# A minibinder on the strands and loops of nitrogen regulatory protein P-II

The binder covered a stretch of β-strands on bacterial nitrogen regulatory protein P-II, together with the neighboring loops. This surface offered backbone groups for strand pairing, aromatic rings for packing, and several lysines.

Target sequence: MKKIEAIIKPFKLDEVKEALQDVGVQGLSVIEVKGFGRQKGHTELYRGAEYVVDFLPKVKIEVVLPEDMVEGAIEAIIDAARTDKIGDGKIFVSNVEQVVRIRTGETGIDAI

Starting sequence of the 68-residue binder: GEEEQEEEDRRFKREMMRIFLESFREYMRENGIPRIDEVRDPGNSVIIRAGDVTFWFDADEIIEAHRQ

Here is the predicted structure of the unmutated complex.
Amino acid sequence: MKKIEAIIKPFKLDEVKEALQDVGVQGLSVIEVKGFGRQKGHTELYRGAEYVVDFLPKVKIEVVLPEDMVEGAIEAIIDAARTDKIGDGKIFVSNVEQVVRIRTGETGIDAI
Amino acid sequence: GEEEQEEEDRRFKREMMRIFLESFREYMRENGIPRIDEVRDPGNSVIIRAGDVTFWFDADEIIEAHRQ
């Protein structure tokens, strides 16, 4: 089992949710994030040039999936979230050793 | 060369991390957040959870913006 965490632009949230639904993902969590990045309307200083950075709104989507759904989910997120501009975000994939459904005590794949 | 560019990138990333940490500490002080609950550093990212607020720092996002 894998957990997918995708940090994306907030205005892409609905499109990403829809794309994930289309590949069979049913449940997910959404978390508000303050991303550290370039302030809009300022020049960036690097190697002697001026820069201004601050916290910008992002959202994080979390979902736990069977291994065989992970590649399809990643591609769905990329296609829906990508603008080819700065701040499109990142996807992190990590292992989940155990899942337990509180209502029934079901474990593993049967609990997701 | 590529080594000089990589060294300059590392210096920039350290400076951005320093500014991020300063900004993060200021945010916690101004909003009365008493403690950090979790810190993760997957890849080139740092994710901090402090109370109900989640912070994300990624130096590559800032460097990429500069080079574009």
């Amino acid at each position: 089992m894998k957990k997918i965490e995708a940090i994306i632009k907030p205005f892409k949230l609905d499109e990403v949710k829809e794309a994930l639904q289309d590949v069979g993902v049913q449940g997910l969590s959404v978390i508000e994030v303050k991303g550290f990045g370039r302030q809009k309307g300022h020049t960036e200083l690097y190697r002697g040039a001026e820069y201004v950075v601050d916290f910008l709104p992002k959202v994080k989507i979390e979902v736990v999936l069977p291994e065989d759904m992970v590649e399809g989910a990643i591609e769905a997120i990329i296609d829906a979230a990508r603008t080819d501009k700065i701040g499109d975000g990142k996807i992190f994939v990590s292992n989940v050793e155990q899942v337990v459904r509180i209502r029934t005590g079901e474990t593993g794949i049967d609990a997701i | 060369g590529e080594e000089e560019q990589e060294e300059e990138d590392r210096r920039f990333k350290r400076e951005m991390m320093r500014i991020f940490l300063e900004s993060f500490r200021e945010y916690m002080r101004e909003n009365g957040i008493p403690r950090i609950d979790e810190v993760r550093d997957p890849g080139n990212s740092v994710i901090i959870r402090a109370g109900d607020v989640t912070f994300w720092f990624d130096a590559d996002e800032i460097i990429e913006a500069h080079r574009q």

All structures and binding outcomes described here were estimated by computation, and none was measured.

The binder's third strand paired with the target's backbone at K34 and F36. Its first helix lay across target F36, Y46, Y51 and F55, while its second reached target I86, G87 and K90. Each mutant was made from, and compared with, the baseline, meaning the best design up to that point.

## The pairing strand and its flanking helices

The first mutant combined F20L, W56N and A65Y. Binder F20 had rested on target F36 and F55, and binder A65 on target I86. Binder W56 had hydrogen-bonded to the target strand through its backbone while nestling among target I7, G35, K58, G89 and K90. This sequence was predicted to bind more loosely, and no reliable complex emerged. The smaller side chains at 20 and 56 may have left nonpolar surface uncovered.

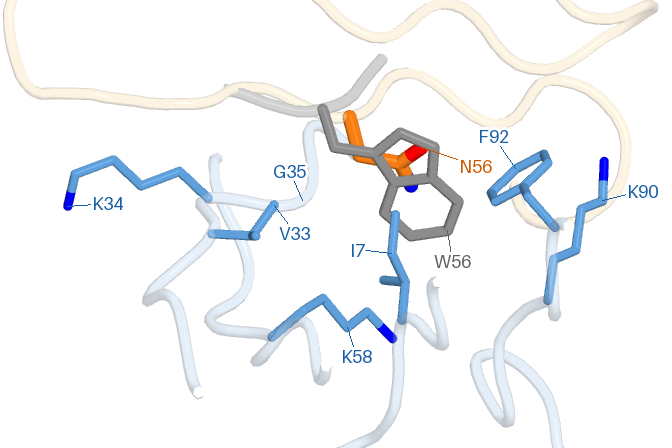
W56N is shown near target I7, G35, K58 and K90, with the old side chain gray, the new one orange and target residues blue. Here and below, any dashes link polar atoms that lie close in one sampled model; some don't hold up in repeat predictions, and the text doesn't count them.

Next came D9F, F55L and D58W. Binder D9 had no steady partner, binder F55 lay against target K34 and F55, and binder D58 formed a salt bridge with target K90. These mutations yielded a looser predicted binder whose placement was uncertain. Loss of the aromatic ring or of the charge pair could have contributed.

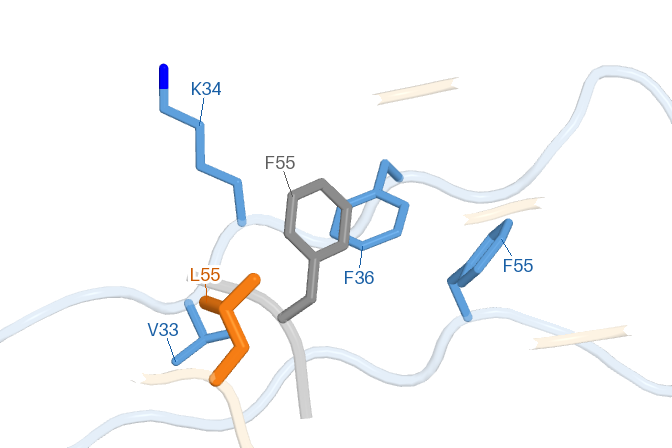
Binder mutation F55L is shown beside target K34, F36 and F55.

Q5M, S23V and Y27I altered the first helix, where Q5 made no lasting contact, S23 touched target F55 and Y27 touched target K34. The variant was dropped, with worse computed binding and no dependable structure of the complex. Valine and isoleucine branch at the β-carbon, which may have suited the helix poorly.

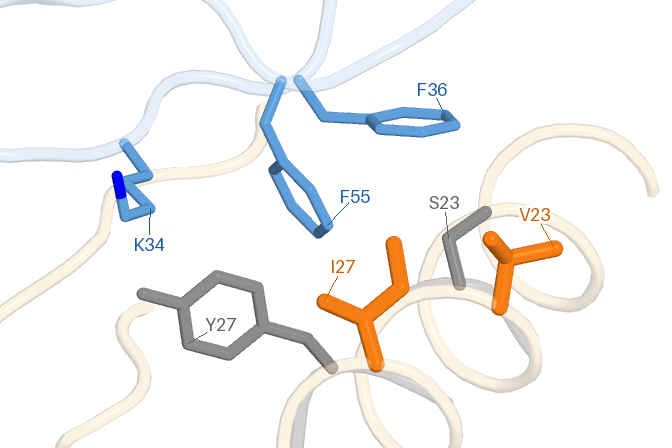
S23V and Y27I are overlaid on the baseline pose near target K34, F36 and F55.

In the second helix, E61V was paired with R67K. Binder E61 had hydrogen-bonded to the backbone of target G87, whereas R67 had no regular partner. The predicted outcome against the baseline was a loss. The new contacts were unresolved, but a valine side chain cannot accept a hydrogen bond, which offered a plausible cause.

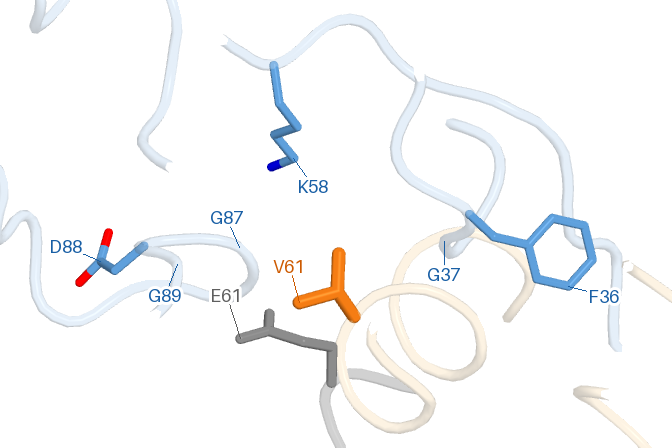
E61V is overlaid on the baseline pose near target G87, D88 and G89.

Q5E, S23Q and W56F changed the binder's free glutamine, the serine against target F55, and the tryptophan beside target I7. The resulting sequence bound more loosely in the model and could not be placed with confidence. Phenylalanine may have underfilled the tryptophan's site, or glutamine may have crowded the serine's.

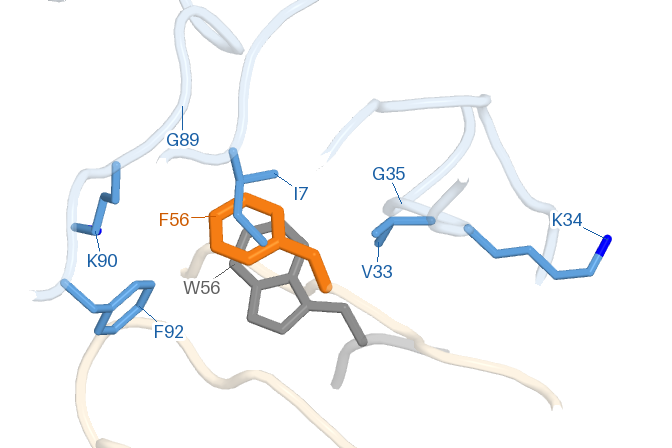
W56F is shown among target I7, G35, G89 and K90.

## Charged contacts and the rim

R40K, D58A and D60E all involved salt bridges: binder R40 paired with target E5, close to the like charges of target K3 and K60, while binder D58 and D60 paired with target K90. Together they gave a binder expected to hold more loosely, with no settled orientation. D58A alone removed a charge, making it a reasonable but unproven suspect.

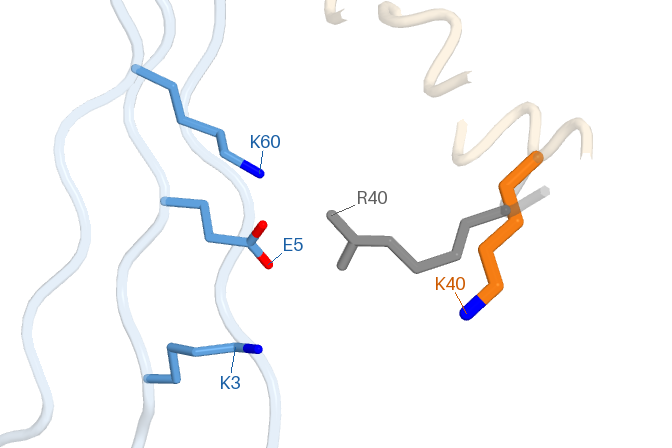
R40K is overlaid on the baseline pose near target K3, E5 and K60.

Q5Y and Y27E replaced the noncontacting glutamine and the tyrosine lying along target K34. This variant was set aside for worse predicted binding, and its contacts could not be assigned. Although glutamate can pair with lysine, a ring against the lysine's hydrocarbon stem may have been worth more.

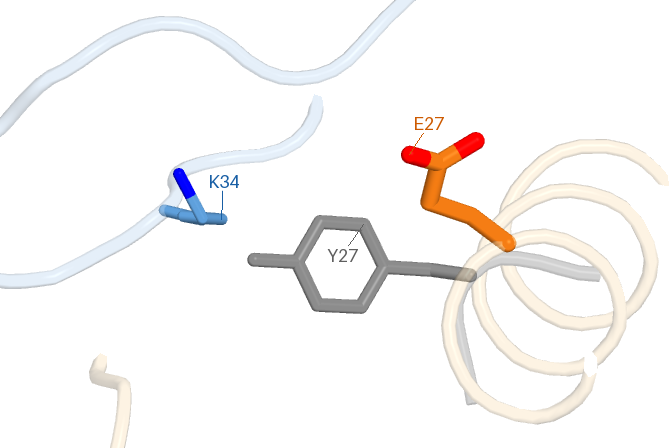
Y27E is overlaid on the baseline pose beside target K34.

S23D, F24M and F55W surrounded the target's F55. Binder S23 and F55 both pressed on it, the latter also meeting target K34, and binder F24 only grazed it. Relative to the baseline, the computed result was a loss, without a trustworthy complex. A charge beside the target ring, or extra bulk on the strand, might have disrupted this cluster.

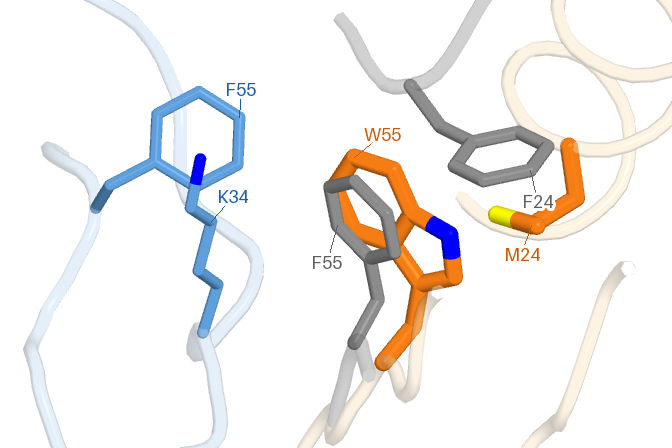
Binder mutations F55W and F24M are shown with target K34 and F55.

Y27E appeared again, now with H66W, at binder positions that had touched target K34 and Y46, respectively. The sequence containing both was predicted to bind more loosely and had no clear docking position. A second loss involving Y27E cast suspicion on it, although it was never tested alone.

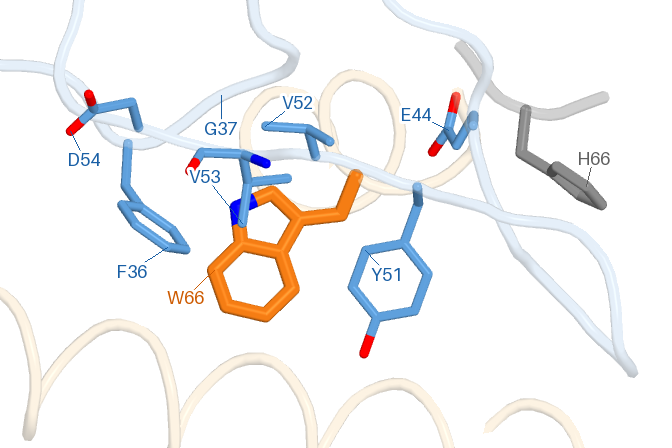
H66W is overlaid on the baseline pose near target F36, E44 and Y51.

R40W and H66Y replaced the binder's partners for target E5 and Y46. The pair produced a looser binder by prediction, leaving the interface undefined. Tryptophan would have eased repulsion from the nearby target lysines, but it also forfeited the salt bridge, perhaps the greater cost.

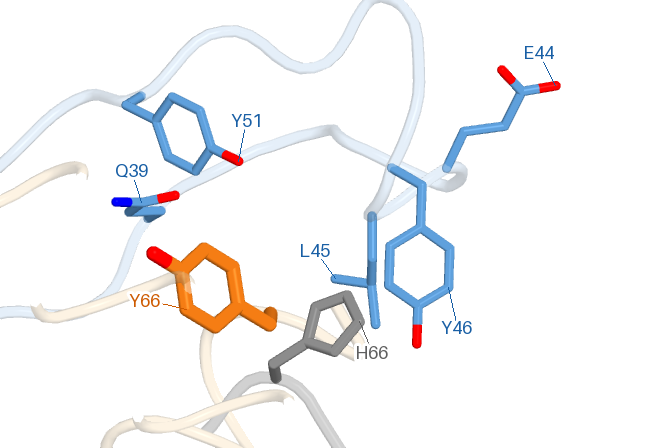
H66Y is shown near target E44, Y46 and Y51.

## Along the paired strands

F12L, W56F and D58Q were made together. Binder F12 had leaned on target Y46 and Y51, and binder W56 and D58 both met target K90. The variant was discarded because its modelled binding was worse. No convincing arrangement was found, though smaller nonpolar side chains and a neutralized acid could each have weakened the interface.

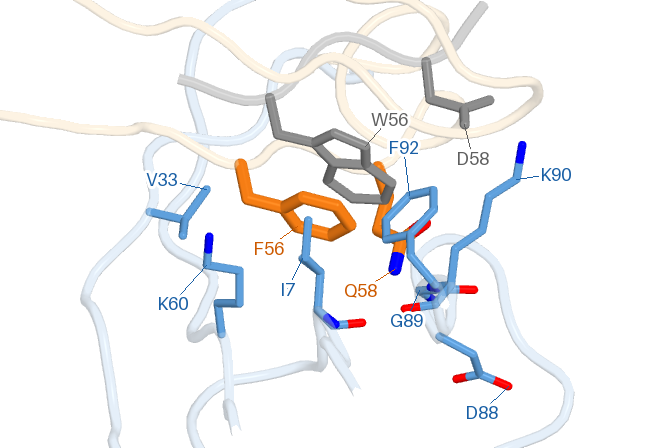
W56F and D58Q are overlaid on the baseline pose near target I7, K90 and F92.

The next mutant carried T54E and I62L. Binder T54 had touched target V33 and shared a backbone hydrogen bond with target K34, while binder I62 sat on target F36. The predicted outcome was a large gain, and this mutant became the baseline.

Binder E54 kept the backbone bond, added one to target E32, touched target I31 and formed a salt bridge with target K60, despite the nearby negative charge of target E62. Binder L62 covered target G37 as well as F36. Elsewhere, binder F12 gained a backbone hydrogen bond with target Y46 and binder E61 settled against target G87, while binder W56 lost contact with target K58. The new charge pair and the leucine's fit were both plausible causes, and their effects could not be separated.

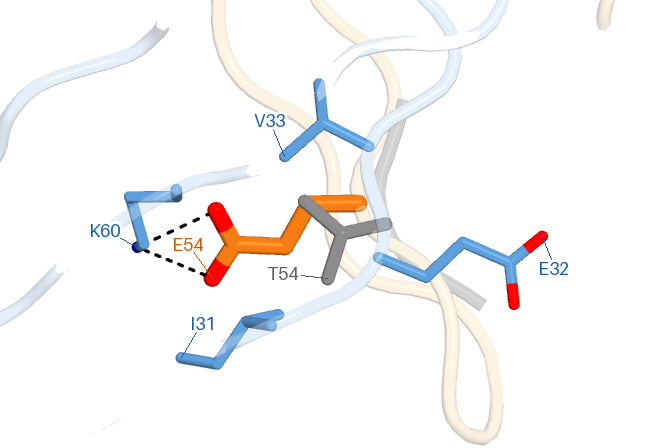
T54E is shown with target I31, E32, V33 and K60.

On this baseline, F20W and D60S altered the ring against target F36 and F55 and an acid paired with target K90. The sequence was computed to bind far more loosely, with no reliable placement. Tryptophan may have been too large for the aromatic cluster, and serine could not preserve the salt bridge.

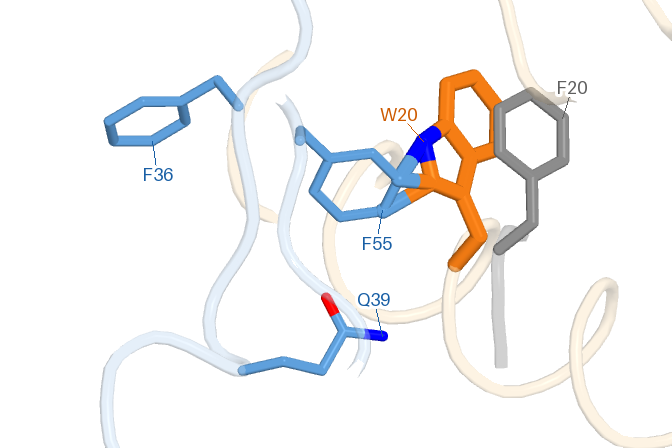
F20W is shown near target F36, Q39 and F55.

Y27D, V53S and H66V followed. Binder Y27 and V53 had both lain against target K34, and binder H66 against target Y46. These mutations yielded a much looser predicted binder of uncertain orientation. Stripping nonpolar surface from around the lysine was one explanation, consistent with the earlier mutants at position 27.

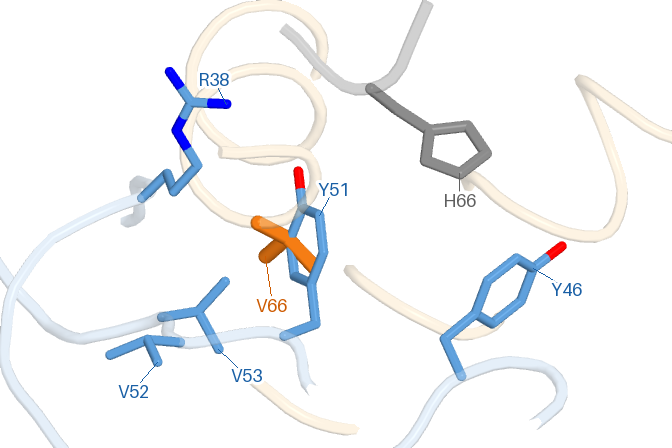
H66V is overlaid on the baseline pose near target R38, Y46 and Y51.

E54W, W56D and Q68V changed the binder's partner for target K60, its central tryptophan, and a terminal residue that brushed target I86. The variant was rejected, with far worse expected binding and no credible complex. It probably suffered from losing the salt bridge and from placing a small acid where a broad ring had fitted.

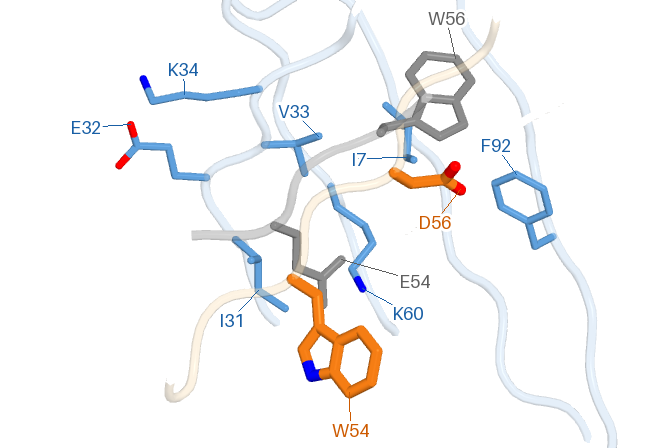
W56D and E54W are overlaid on the baseline pose near target I7, K34 and K60.

## The outer nonpolar patches

P42A and V53Y changed a binder loop residue on target F92 and a strand residue on target K34. Against the baseline, the predicted outcome was a wash, and neither was carried forward. Binder A42 only skimmed target F92, while binder Y53 still lay on target K34. Position 53 apparently tolerated a ring, although opposing effects could have cancelled.

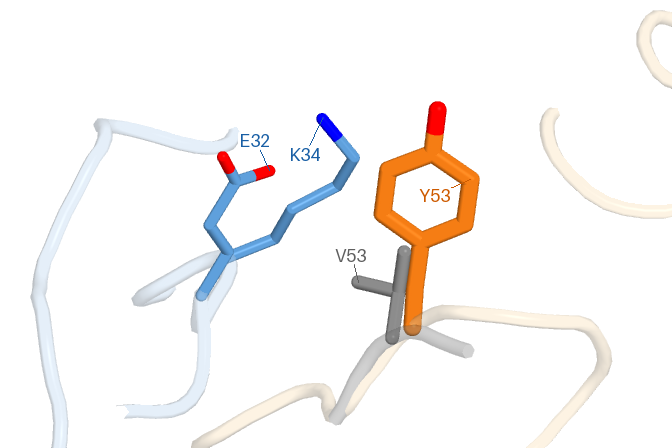
Binder mutation V53Y is shown beside target E32 and K34.

Another mutant combined I19A, F24I and P42L. Binder I19 had contacted target F36 and E44, binder F24 had lightly touched target F55, and binder P42 had rested on target F92. This sequence was predicted to bind far more tightly and became the baseline.

Binder A19 retained target F36, I24 remained marginal, and L42 lay on target F92. Binder W56 regained target K58, whereas binder E54 lost its contacts with target I31 and E32 and no longer sat near target E62. Leucine may have covered the F92 ring better, or the smaller helix residues may have eased the fit, but the contacts did not clearly explain so large a gain.

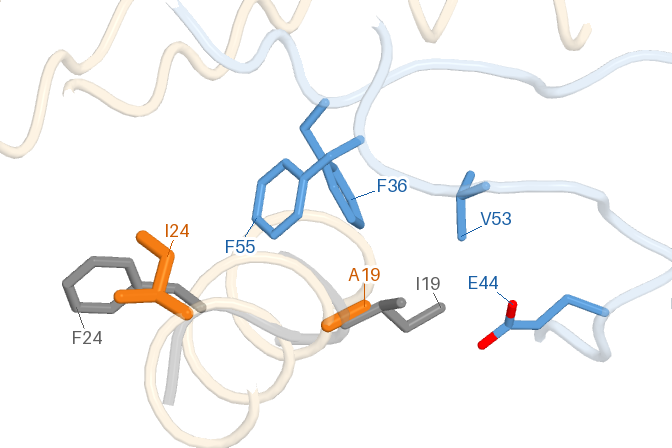
I19A and F24I are shown near target F36, E44 and F55.

E54I, D58W and A65W replaced the acids paired with target K60 and K90 and an alanine against target R38 and I86. They yielded a far looser binder in the prediction. Binder I54 touched target V33, binder W58 covered target G87, G89 and K90, and binder W65 reached target R38, Y51 and V53. However, both acids' salt bridges disappeared, as did the backbone hydrogen bond to target R38 and the contact of binder W56 with target G35. The added packing apparently failed to repay those losses.

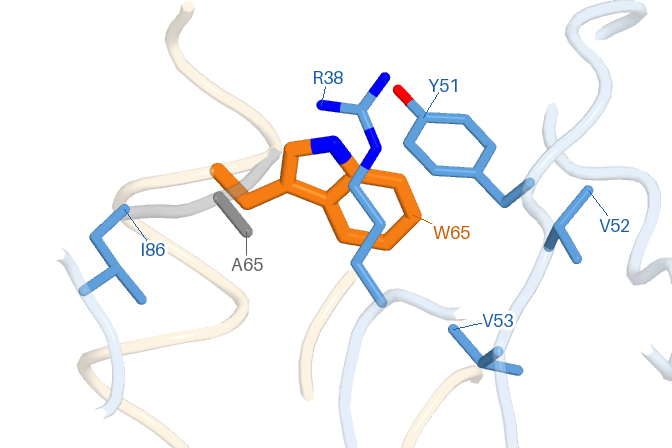
A65W is shown among target R38, Y51, V53 and I86.

## The interface as a whole

The best design carried I19A, F24I, P42L, T54E and I62L. It had a confidently modelled interface and was predicted to bind far better than the start.

Final sequence: GEEEQEEEDRRFKREMMRAFLESIREYMRENGIPRIDEVRDLGNSVIIRAGDVEFWFDADELIEAHRQ

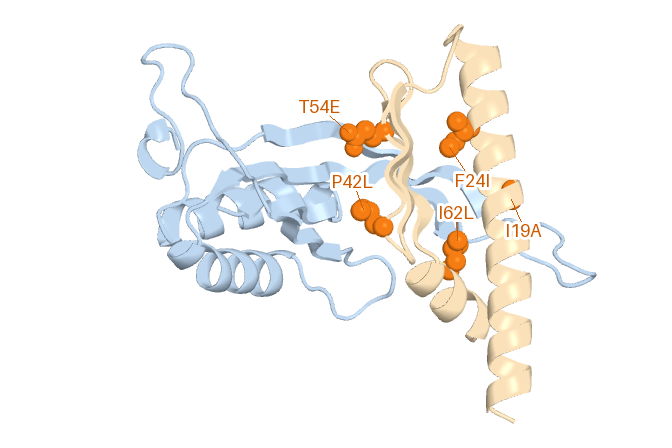
The final complex is shown with the target pale blue, the binder pale orange and the side chains that differ from the start as orange spheres.

The predictions favored a binder strand paired with target K34 and F36, with tryptophan at binder position 56 reaching toward target I7. They also favored acids facing the target's lysines, with binder E54 at target K60 and binder D58 and D60 at target K90, while binder E61 bonded to the backbone of target G87.

Around the strand, the preferred design placed binder F20, F55, F57 and L62 on the patch formed by target F36 and F55, binder Y27 along target K34, and binder F12 against target Y46 and Y51. It had small residues at binder positions 19, 23 and 65, and leucine at 42 against target F92.

Because every mutant carried several mutations, these preferences remained inferences. Within that limit, the predictions argued against shrinking binder W56, removing the ring at binder position 27, resizing the binder's phenylalanines at 20 and 55, or trading its lysine-facing acids for uncharged side chains, even bulky ones that offered more packing.